# A minibinder against a fucolectin tachylectin-4 pentraxin-1 domain

The target was a fucolectin tachylectin-4 pentraxin-1 domain-containing protein from Hyloidea.

Target sequence: MKKAEPDLSSIQEKCKNLALHGRATMSSIYKDSNWGFFGMAINGIDGNEDTNYYHGSCFHTHTELSPWWRVDLLESYRISRITITNRGDCCGSKINGAEILVGDSLANNGNNNARCGLVTSLPNGGTQTYDCGEMVGRYVNIVLKGKQQCLHLCEVQIFGD

Starting binder sequence: MLFSFKFSENVEVSVFAVFKDFVVVIVEIDGKRYKFYVNDKGEVKEIFPIKGKEPSEEDLKILEKVAEYIKKYIKELKKKYSEEDILYEKV

A model of the two together, with the target as the first chain:
């Protein structure tokens, strides 16, 4: 089988969404038995910004201590900015306090890397962009350190070169 | 995603994850995108239109043909990705 590059190229090199070709994982996967689907990590990088969790568009952990999500960009990039899209059907305040981390280390599941951003307030269905100031990293993590909480977002976009 | 390929002139397939019991696939047909699961029997499960409507009968037949194609390679995919890829954690 042949790999195909996406036709989502931007006018500028820094407009490429690096996450679309990445590989995502998370600390746990919430399975919603009422709807027969999973809050899988790849729901955050599949190019679907739909904010209704029940449309299969968002990742979702169990409620647990320090839940995290990570994308492996497959090589190290200079990352200019990261955009996240919050859950819109409910519960958006649960993202408050999440840290966006960028780096090349998998120590502590990638949660020891440097901070690009801190989510301080993001309403249901809200989208926010964080300036990473050209931080270099292969891994981007989103983590609620020290909180007994579930982690859900509907899209994570990563721009750089 | 893990990889993508053209299934036919107007159909592109992207394989996103390989789990023990199913494979997660996104199929694009003439700009319409569907995310769904394919089990070991080649059955299409849990179809999620991406920013669109439920598939037509014609599109559903295409999704089923893609699933049958994926079925031929499920064993190879599970071996290649389940041994080295962290996308499979805890389903």
């Amino acid at each position: 089988m042949k790999k195909a590059e996406p036709d989502l190229s931007s006018i500028q090199e820094k407009c490429k969404n690096l996450a679309l070709h990445g590989r995502a994982t998370m600390s746990s996967i919430y399975k919603d038995s009422n709807w027969g689907f999973f809050g899988m990590a790849i729901n955050g990088i599949d190019g679907n910004e739909d904010t209704n969790y029940y449309h299969g568009s968002c990742f979702h952990t169990h409620t647990e201590l320090s839940p995290w999500w990570r994308v492996d960009l497959l090589e190290s990039y200079r990352i200019s900015r990261i955009t996240i899209t919050n859950r819109g059907d409910c519960c958006g305040s649960k993202i408050n306090g999440a840290e966006i981390l960028v780096g090349d280390s998998l120590a502590n599941n990638g949660n020891n890397n440097a901070r690009c951003g801190l989510v301080t307030s993001l309403p249901n269905g809200g989208t926010q962009t964080y300036d990473c100031g050209e931080m270099v990293g292969r891994y981007v993590n989103i983590v609620l350190k020290g909180k007994q909480q579930c982690l859900h977002l509907c899209e994570v976009q990563i721009f750089g070169d | 995603m893990l990889f993508s390929f053209k299934f036919s002139e107007n159909v592109e397939v992207s394989v996103f994850a390989v789990f023990k019991d199913f494979v997660v696939v996104i199929v694009e047909i003439d700009g319409k995108r569907y995310k769904f699961y394919v089990n070991d029997k080649g059955e299409v499960k849990e179809i999620f239109p991406i920013k669109g409507k439920e598939p037509s009968e014609e599109d559903l037949k295409i999704l089923e043909k893609v699933a049958e194609y994926i079925k031929k390679y499920i064993k190879e995919l599970k071996k290649k990705y389940s041994e080295e890829d962290i996308l499979y954690e805890k389903v």

Nothing was measured in the laboratory; all structures and outcomes described here were computed predictions.

## 1. Mutant P49L

The substitution P49L was predicted to weaken binding. Binder Pro49 lay in a loop and had no lasting contact with the target, yet with leucine there the binder could not be placed reliably. Its neighbours did make contact, Phe48 with target His55 and Gly56, and Ile50 with target Asn48, so the rigid proline may have held them in position. The starting design was retained.

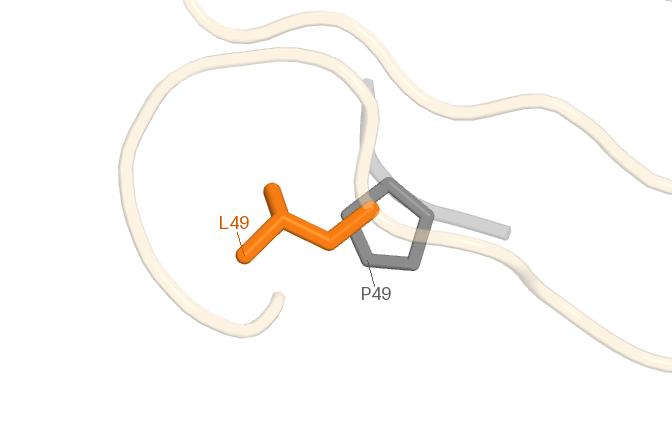
The P49L site, with no target residue near enough to draw; close-ups show old side chains in gray, new ones in orange and any target residues in blue. Only one of the repeated predictions is pictured each time, with dashes for its possible hydrogen bonds; the text goes by what most predictions agree on, which may be fewer bonds.

## 2. Mutant R33H/K51L/D85Y

Predicted affinity was far lower for R33H/K51L/D85Y, which was discarded. Binder Arg33, on strand 4, had hydrogen-bonded to the backbone of target Asp46. In the binder's loops, Lys51 had grazed target Gly47, Asn48 and Glu49, while Asp85 had no regular partner. Histidine may have been too short to replace arginine, but the mutant gave no dependable structure, and the substitutions could not be judged separately.

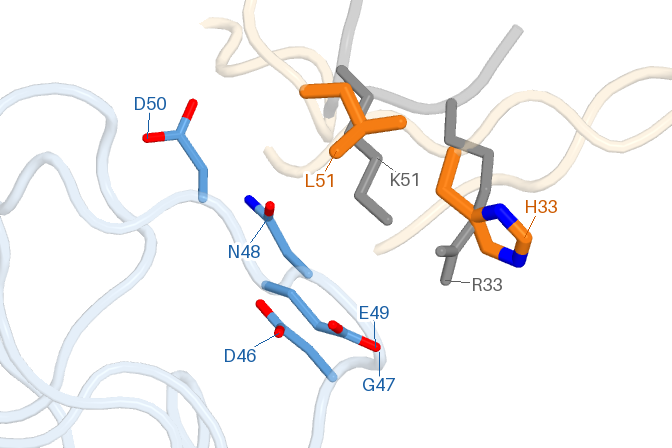
K51L and R33H beside target Asp46, Gly47, Asn48, Glu49 and Asp50.

## 3. Mutant F16R/L87V/V91I

F16R/L87V/V91I was predicted to strengthen binding and became the best design so far. On binder strand 2, Phe16 had rested against target Ile42 and Asp46. Arg16 kept the Ile42 contact and added hydrogen bonds to the backbone of target Leu20 and Gly22. Arginine plausibly suited this site because its aliphatic stem can cover a nonpolar side chain while its tip reaches backbone carbonyls.

In the binder's C-terminal loop, Val87 only skimmed the target, as leucine had, and Ile91 lost valine's contact with target Phe38. The binder also shifted, and its Tyr37 gained a hydrogen bond to the backbone of target Phe37. The credit belonged to the substitutions as a group.

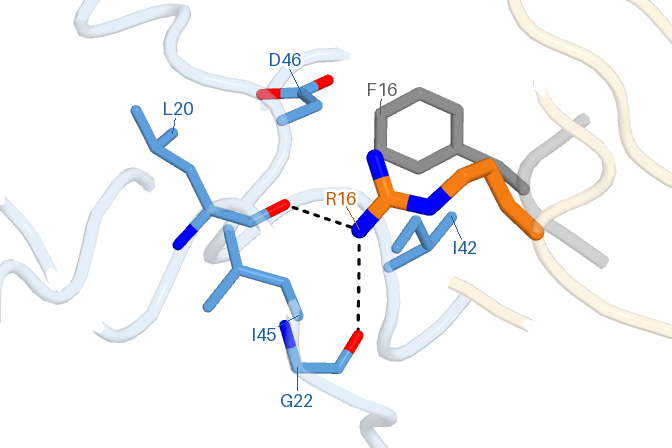
F16R among target Leu20, Gly22, Ile42, Ile45 and Asp46.

## 4. Mutant R16L/E89Y/K90Y

The combination R16L/E89Y/K90Y was predicted to be tolerated, with no clear gain, and was not adopted. Binder Leu16 still met target Ile42 but lacked arginine's hydrogen bonds. In the C-terminal loop, Tyr89 gave up glutamate's salt bridge to target Lys31, whereas Tyr90, replacing an unengaged lysine, lay against target Ile29 and Lys31. The binder moved, bringing its Lys35 against target Asp46 and its Glu46 against target Trp35, and parting its Phe19 from target Ile29. Gains and losses may have cancelled.

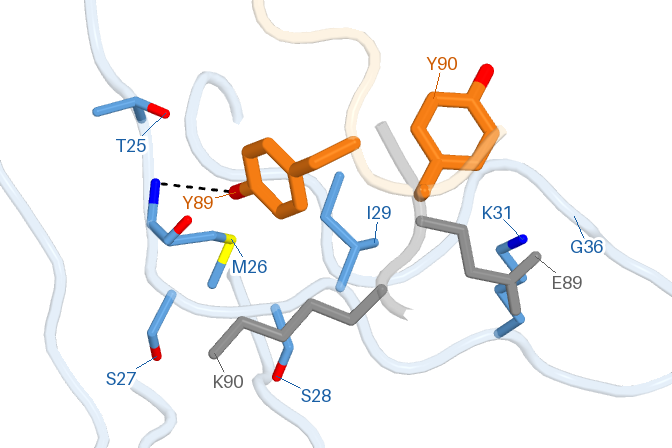
E89Y and K90Y near target Thr25, Ile29 and Lys31, with the old binder laid onto the new pose.

## 5. Mutant V24W/Y37F/E84D

V24W/Y37F/E84D was predicted to destabilize the complex severely and was rejected. Binder Val24 on strand 3 and Tyr37 on strand 4 had both touched target Met40, and loop residue Glu84 had formed a salt bridge with target Arg23. No credible arrangement emerged for the mutant. Each substitution offered a possible cause: tryptophan could crowd Met40, phenylalanine lacks a hydroxyl to bond with the target backbone, and aspartate has less reach than glutamate.

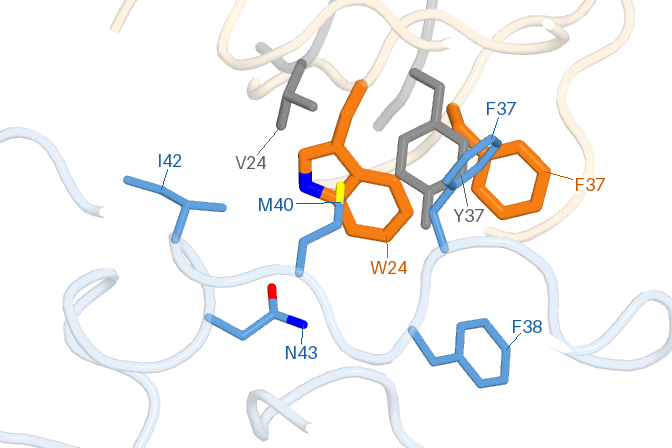
Y37F and V24W facing target Phe37, Phe38, Met40, Ile42 and Asn43.

## 6. Mutant L77M

By the score, L77M was superior, and it was carried forward. Position 77 lay in the binder's helix, where neither leucine nor methionine engaged the target steadily. Elsewhere, binder Phe22 gained contact with target Phe38, binder Phe48 lost contact with that same ring, and binder Tyr37 lost its hydrogen bond to target Phe37. The effect was presumably indirect, and these contacts did not clearly explain it.

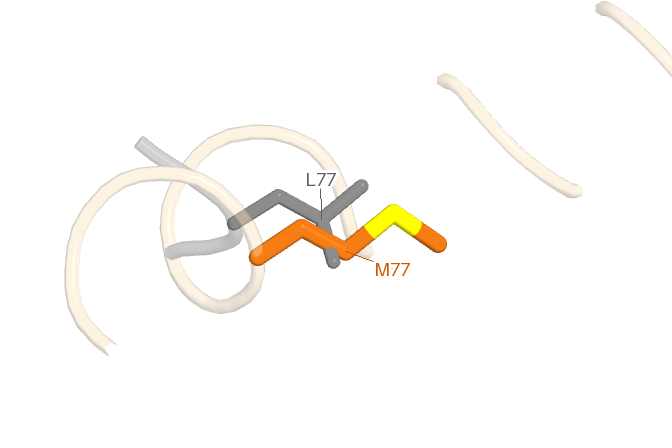
The L77M site, with no target residue close enough to be shown.

## 7. Mutant D21E/I26H/E89K

Together, D21E/I26H/E89K were predicted to be highly damaging, and none was kept. Binder Ile26, on strand 3, had leaned on target Asp46. In the binder's loops, Asp21 had only brushed target Trp35, and Glu89 by then had no steady partner. The mutant's placement was uncertain. Putting polar histidine in place of a strand-favoring, nonpolar residue was a plausible cause, though it was not tested alone.

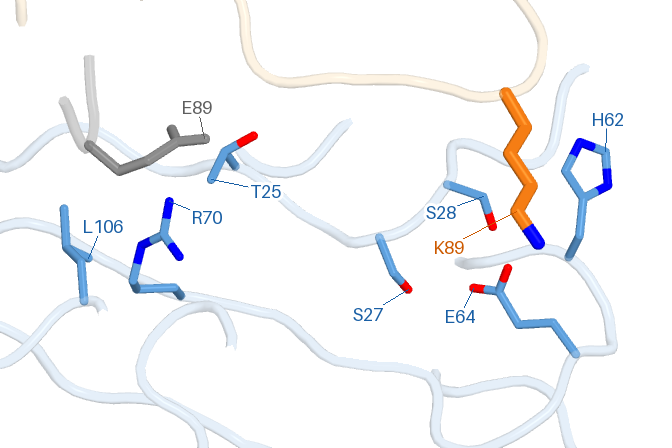
E89K near target Thr25, Ser27, Ser28 and Arg70, with the mutant laid onto the earlier design's pose.

## 8. Mutant P49L

P49L, now made in the best design so far, was predicted to weaken binding greatly. This time a complex could be modelled, and binder Leu49 lay at the fringe of target Asn48, just as proline had. However, the salt bridge from binder Lys51 to target Glu49 disappeared, as did the contact between binder Phe22 and target Phe38. The losses in both backgrounds suggested that proline shaped the loop for its neighbours, and it stayed.

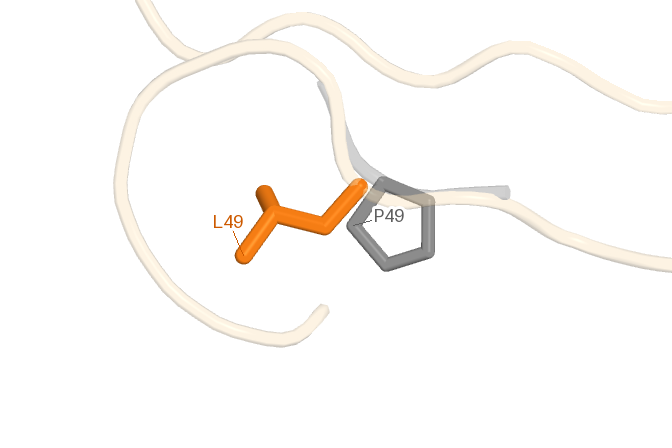
P49L in the binder, with no target residue within drawing distance.

## 9. Mutant Y88K

Predicted affinity was essentially unchanged by Y88K, which was not carried forward. Binder loop residue Tyr88 had lain along target Arg23, Ala24 and Thr25 and hydrogen-bonded to the Ala24 backbone. Lysine kept none of this. Hydrogen bonds from binder Met1 to target Arg23 and from binder Arg16 to target Gly22 also vanished. These interactions were apparently dispensable, which the contacts alone would not have suggested.

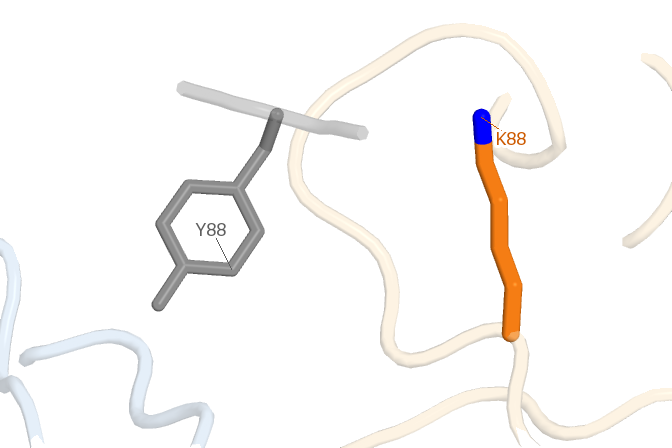
Y88K, with the old binder laid onto the new pose and no target residue near enough to draw.

## 10. Mutant M1Q/R33N/K35S

M1Q/R33N/K35S was far inferior by the score and was dropped. Binder Met1 had rested on target His21 and made backbone hydrogen bonds with His21, Gly22 and Arg23. On strand 4, binder Arg33 had bonded to the backbone of target Asp46, while binder Lys35 formed a salt bridge with that aspartate and hydrogen bonds to target Asn43 and the Gly56 backbone. The mutant had no well-defined binding mode. Short, neutral side chains probably could not sustain this network, although the loss of methionine may also have mattered.

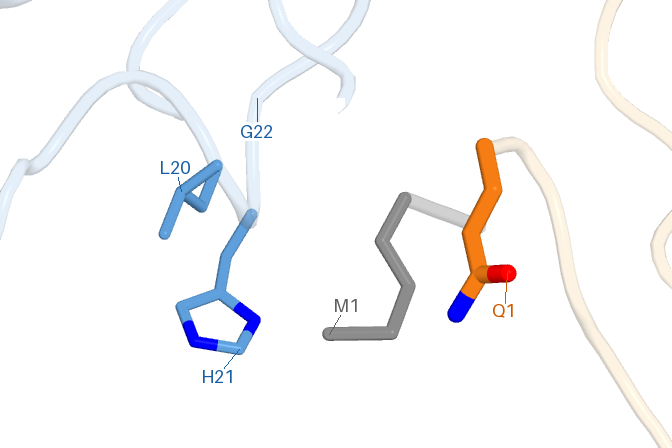
M1Q next to target Leu20, His21 and Gly22.

## 11. Mutant F19M/K35Q/E84R

A large destabilization of the complex was predicted for F19M/K35Q/E84R, so the best design so far stood. Binder Phe19, on strand 2, had covered target Ile29 and Met40, whereas binder Glu84 had no persistent contact at this stage. The mutant could not be positioned with confidence. Glutamine can donate hydrogen bonds but cannot replace the charge that binder Lys35 offered target Asp46, and methionine lacks phenylalanine's flat surface. Either could have contributed.

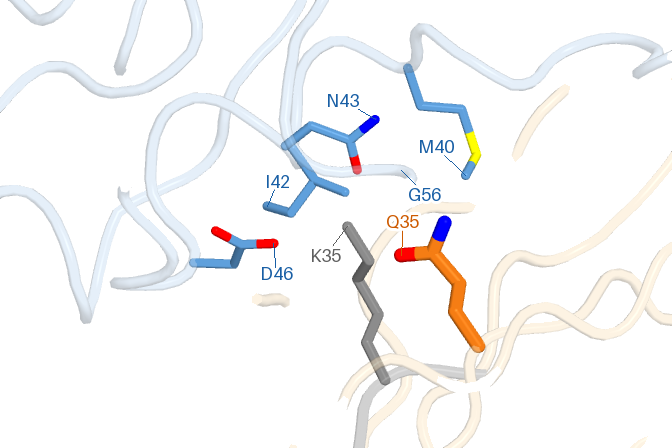
K35Q among target Met40, Ile42, Asn43, Asp46 and Gly56.

## 12. Mutant N39T/I86S/E89Q

N39T/I86S/E89Q was predicted to be highly advantageous and became the best design so far. None of the replaced residues had been in steady contact. In the binder's C-terminal loop, Gln89 now hydrogen-bonded to the backbone of target Ala24, and Ser86 lightly touched target Arg23, Ala24, Thr25 and Asp72. Binder Val87 took over from Leu2 against target Arg23, while Thr39 on strand 4 remained unengaged. Neutral polar side chains may have let the loop settle along this target strand, but no substitution was isolated.

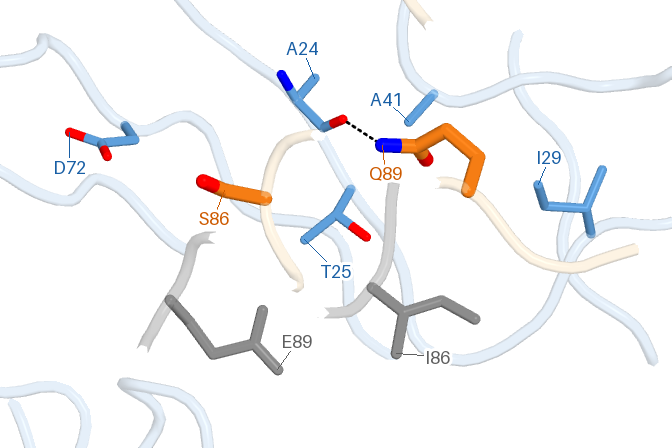
E89Q and I86S near target Ala24, Thr25 and Asp72, with the old binder laid onto the new pose.

## 13. Mutant V24N

On its own, V24N gave much lower predicted affinity, and valine was retained. Binder Val24 had sat against target Met40, and with asparagine no trustworthy complex was found. A polar amide is a poor partner for methionine and is less suited to a strand. Together with the earlier mutant containing V24W, this suggested a site that favored a compact, nonpolar residue.

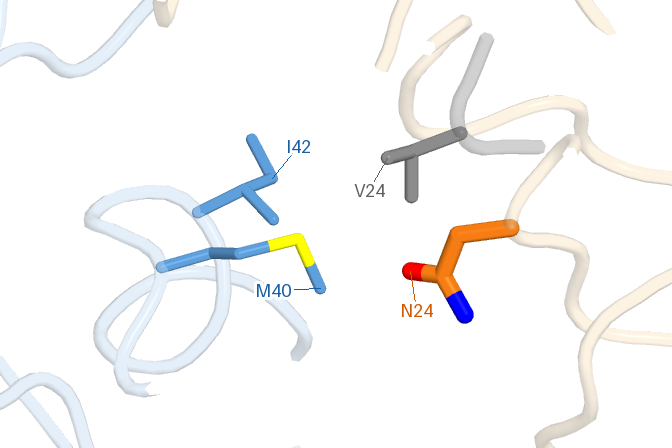
V24N opposite target Met40 and Ile42.

## 14. Mutant R16K/E46R/S86V

Binding was predicted to weaken sharply with R16K/E46R/S86V, which was set aside. Binder Lys16 still touched target Ile42 and bonded to the Leu20 backbone, but no longer to Gly22. Binder loop residue 46 exchanged contact with target Gly36 for contact with Phe37 and a hydrogen bond to the Trp35 backbone. Binder Val86 lost serine's light contacts. At target Arg23, binder Leu2 replaced Val87, and the hydrogen bond from binder Met1 was lost.

Since Y88K had shed the same Gly22 and Arg23 bonds without penalty, the cause may have lain instead in the disturbed C-terminal loop or the charge reversal at position 46.

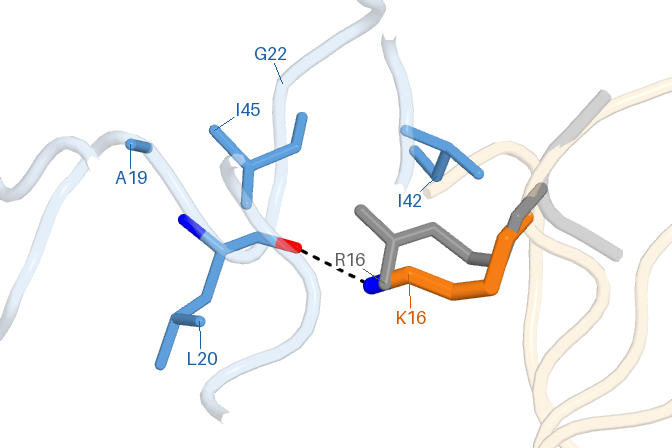
R16K among target Ala19, Leu20, Gly22, Ile42 and Ile45.

## 15. Mutant M1Q/F19L/K35R

M1Q/F19L/K35R was predicted to be severely damaging and was not kept. It altered the binder's contacts with target His21 through Met1, with Ile29 and Met40 through Phe19, and with Asn43, Asp46 and Gly56 through Lys35, and no reliable structure resulted. Keeping a positive charge at position 35 was thus insufficient in this combination. Arginine's broad tip may have fitted poorly, although the other substitutions could equally have been responsible.

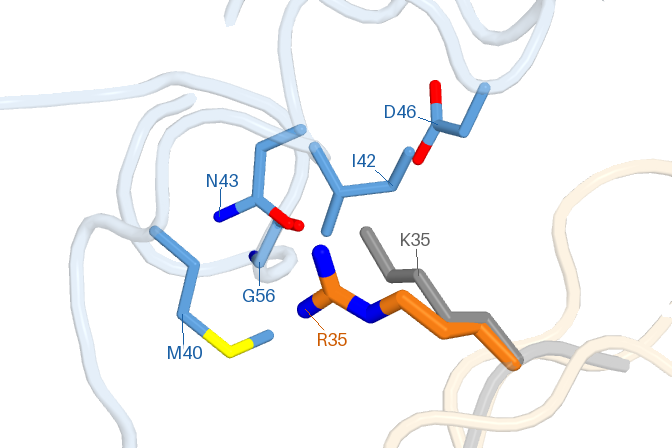
K35R near target Asn43, Asp46 and Gly56, with the mutant laid onto the earlier design's pose.

## The final design and the target's preferences

The best design overall was mutant 12, which carried F16R/N39T/L77M/I86S/L87V/E89Q/V91I and was far superior to the starting design by the score. Its interface was predicted with confidence.

Final binder sequence: MLFSFKFSENVEVSVRAVFKDFVVVIVEIDGKRYKFYVTDKGEVKEIFPIKGKEPSEEDLKILEKVAEYIKKYIKEMKKKYSEEDSVYQKI

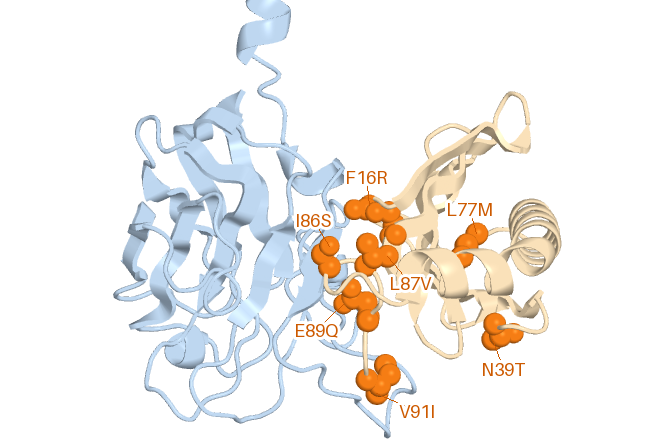
The whole final complex, with the target in pale blue, the binder in pale orange and side chains that differ from the start as orange spheres.

The predictions favored a binder that covered target Met40 and Phe38 with nonpolar side chains: compact Val24 and aromatic Phe19, Phe22 and Tyr37. Beside this patch, target Asp46 was met by binder Ile26 and the long, basic Arg33 and Lys35. Arginine at binder position 16 joined nonpolar contact to backbone hydrogen bonding, though leucine was tolerated in one combination. Neutral polar residues at binder positions 86 and 89 were favored near target Arg23 to Thr25, as was Met77 away from the interface.

The clearest changes to avoid in the binder were polar asparagine at position 24 and leucine in place of Pro49, each predicted to be damaging alone. Every mutant that altered binder Met1, Phe19, Ile26, Arg33, Lys35 or Tyr37 also fared much worse, always alongside other substitutions, so the predictions favored preserving these residues without establishing the share of each.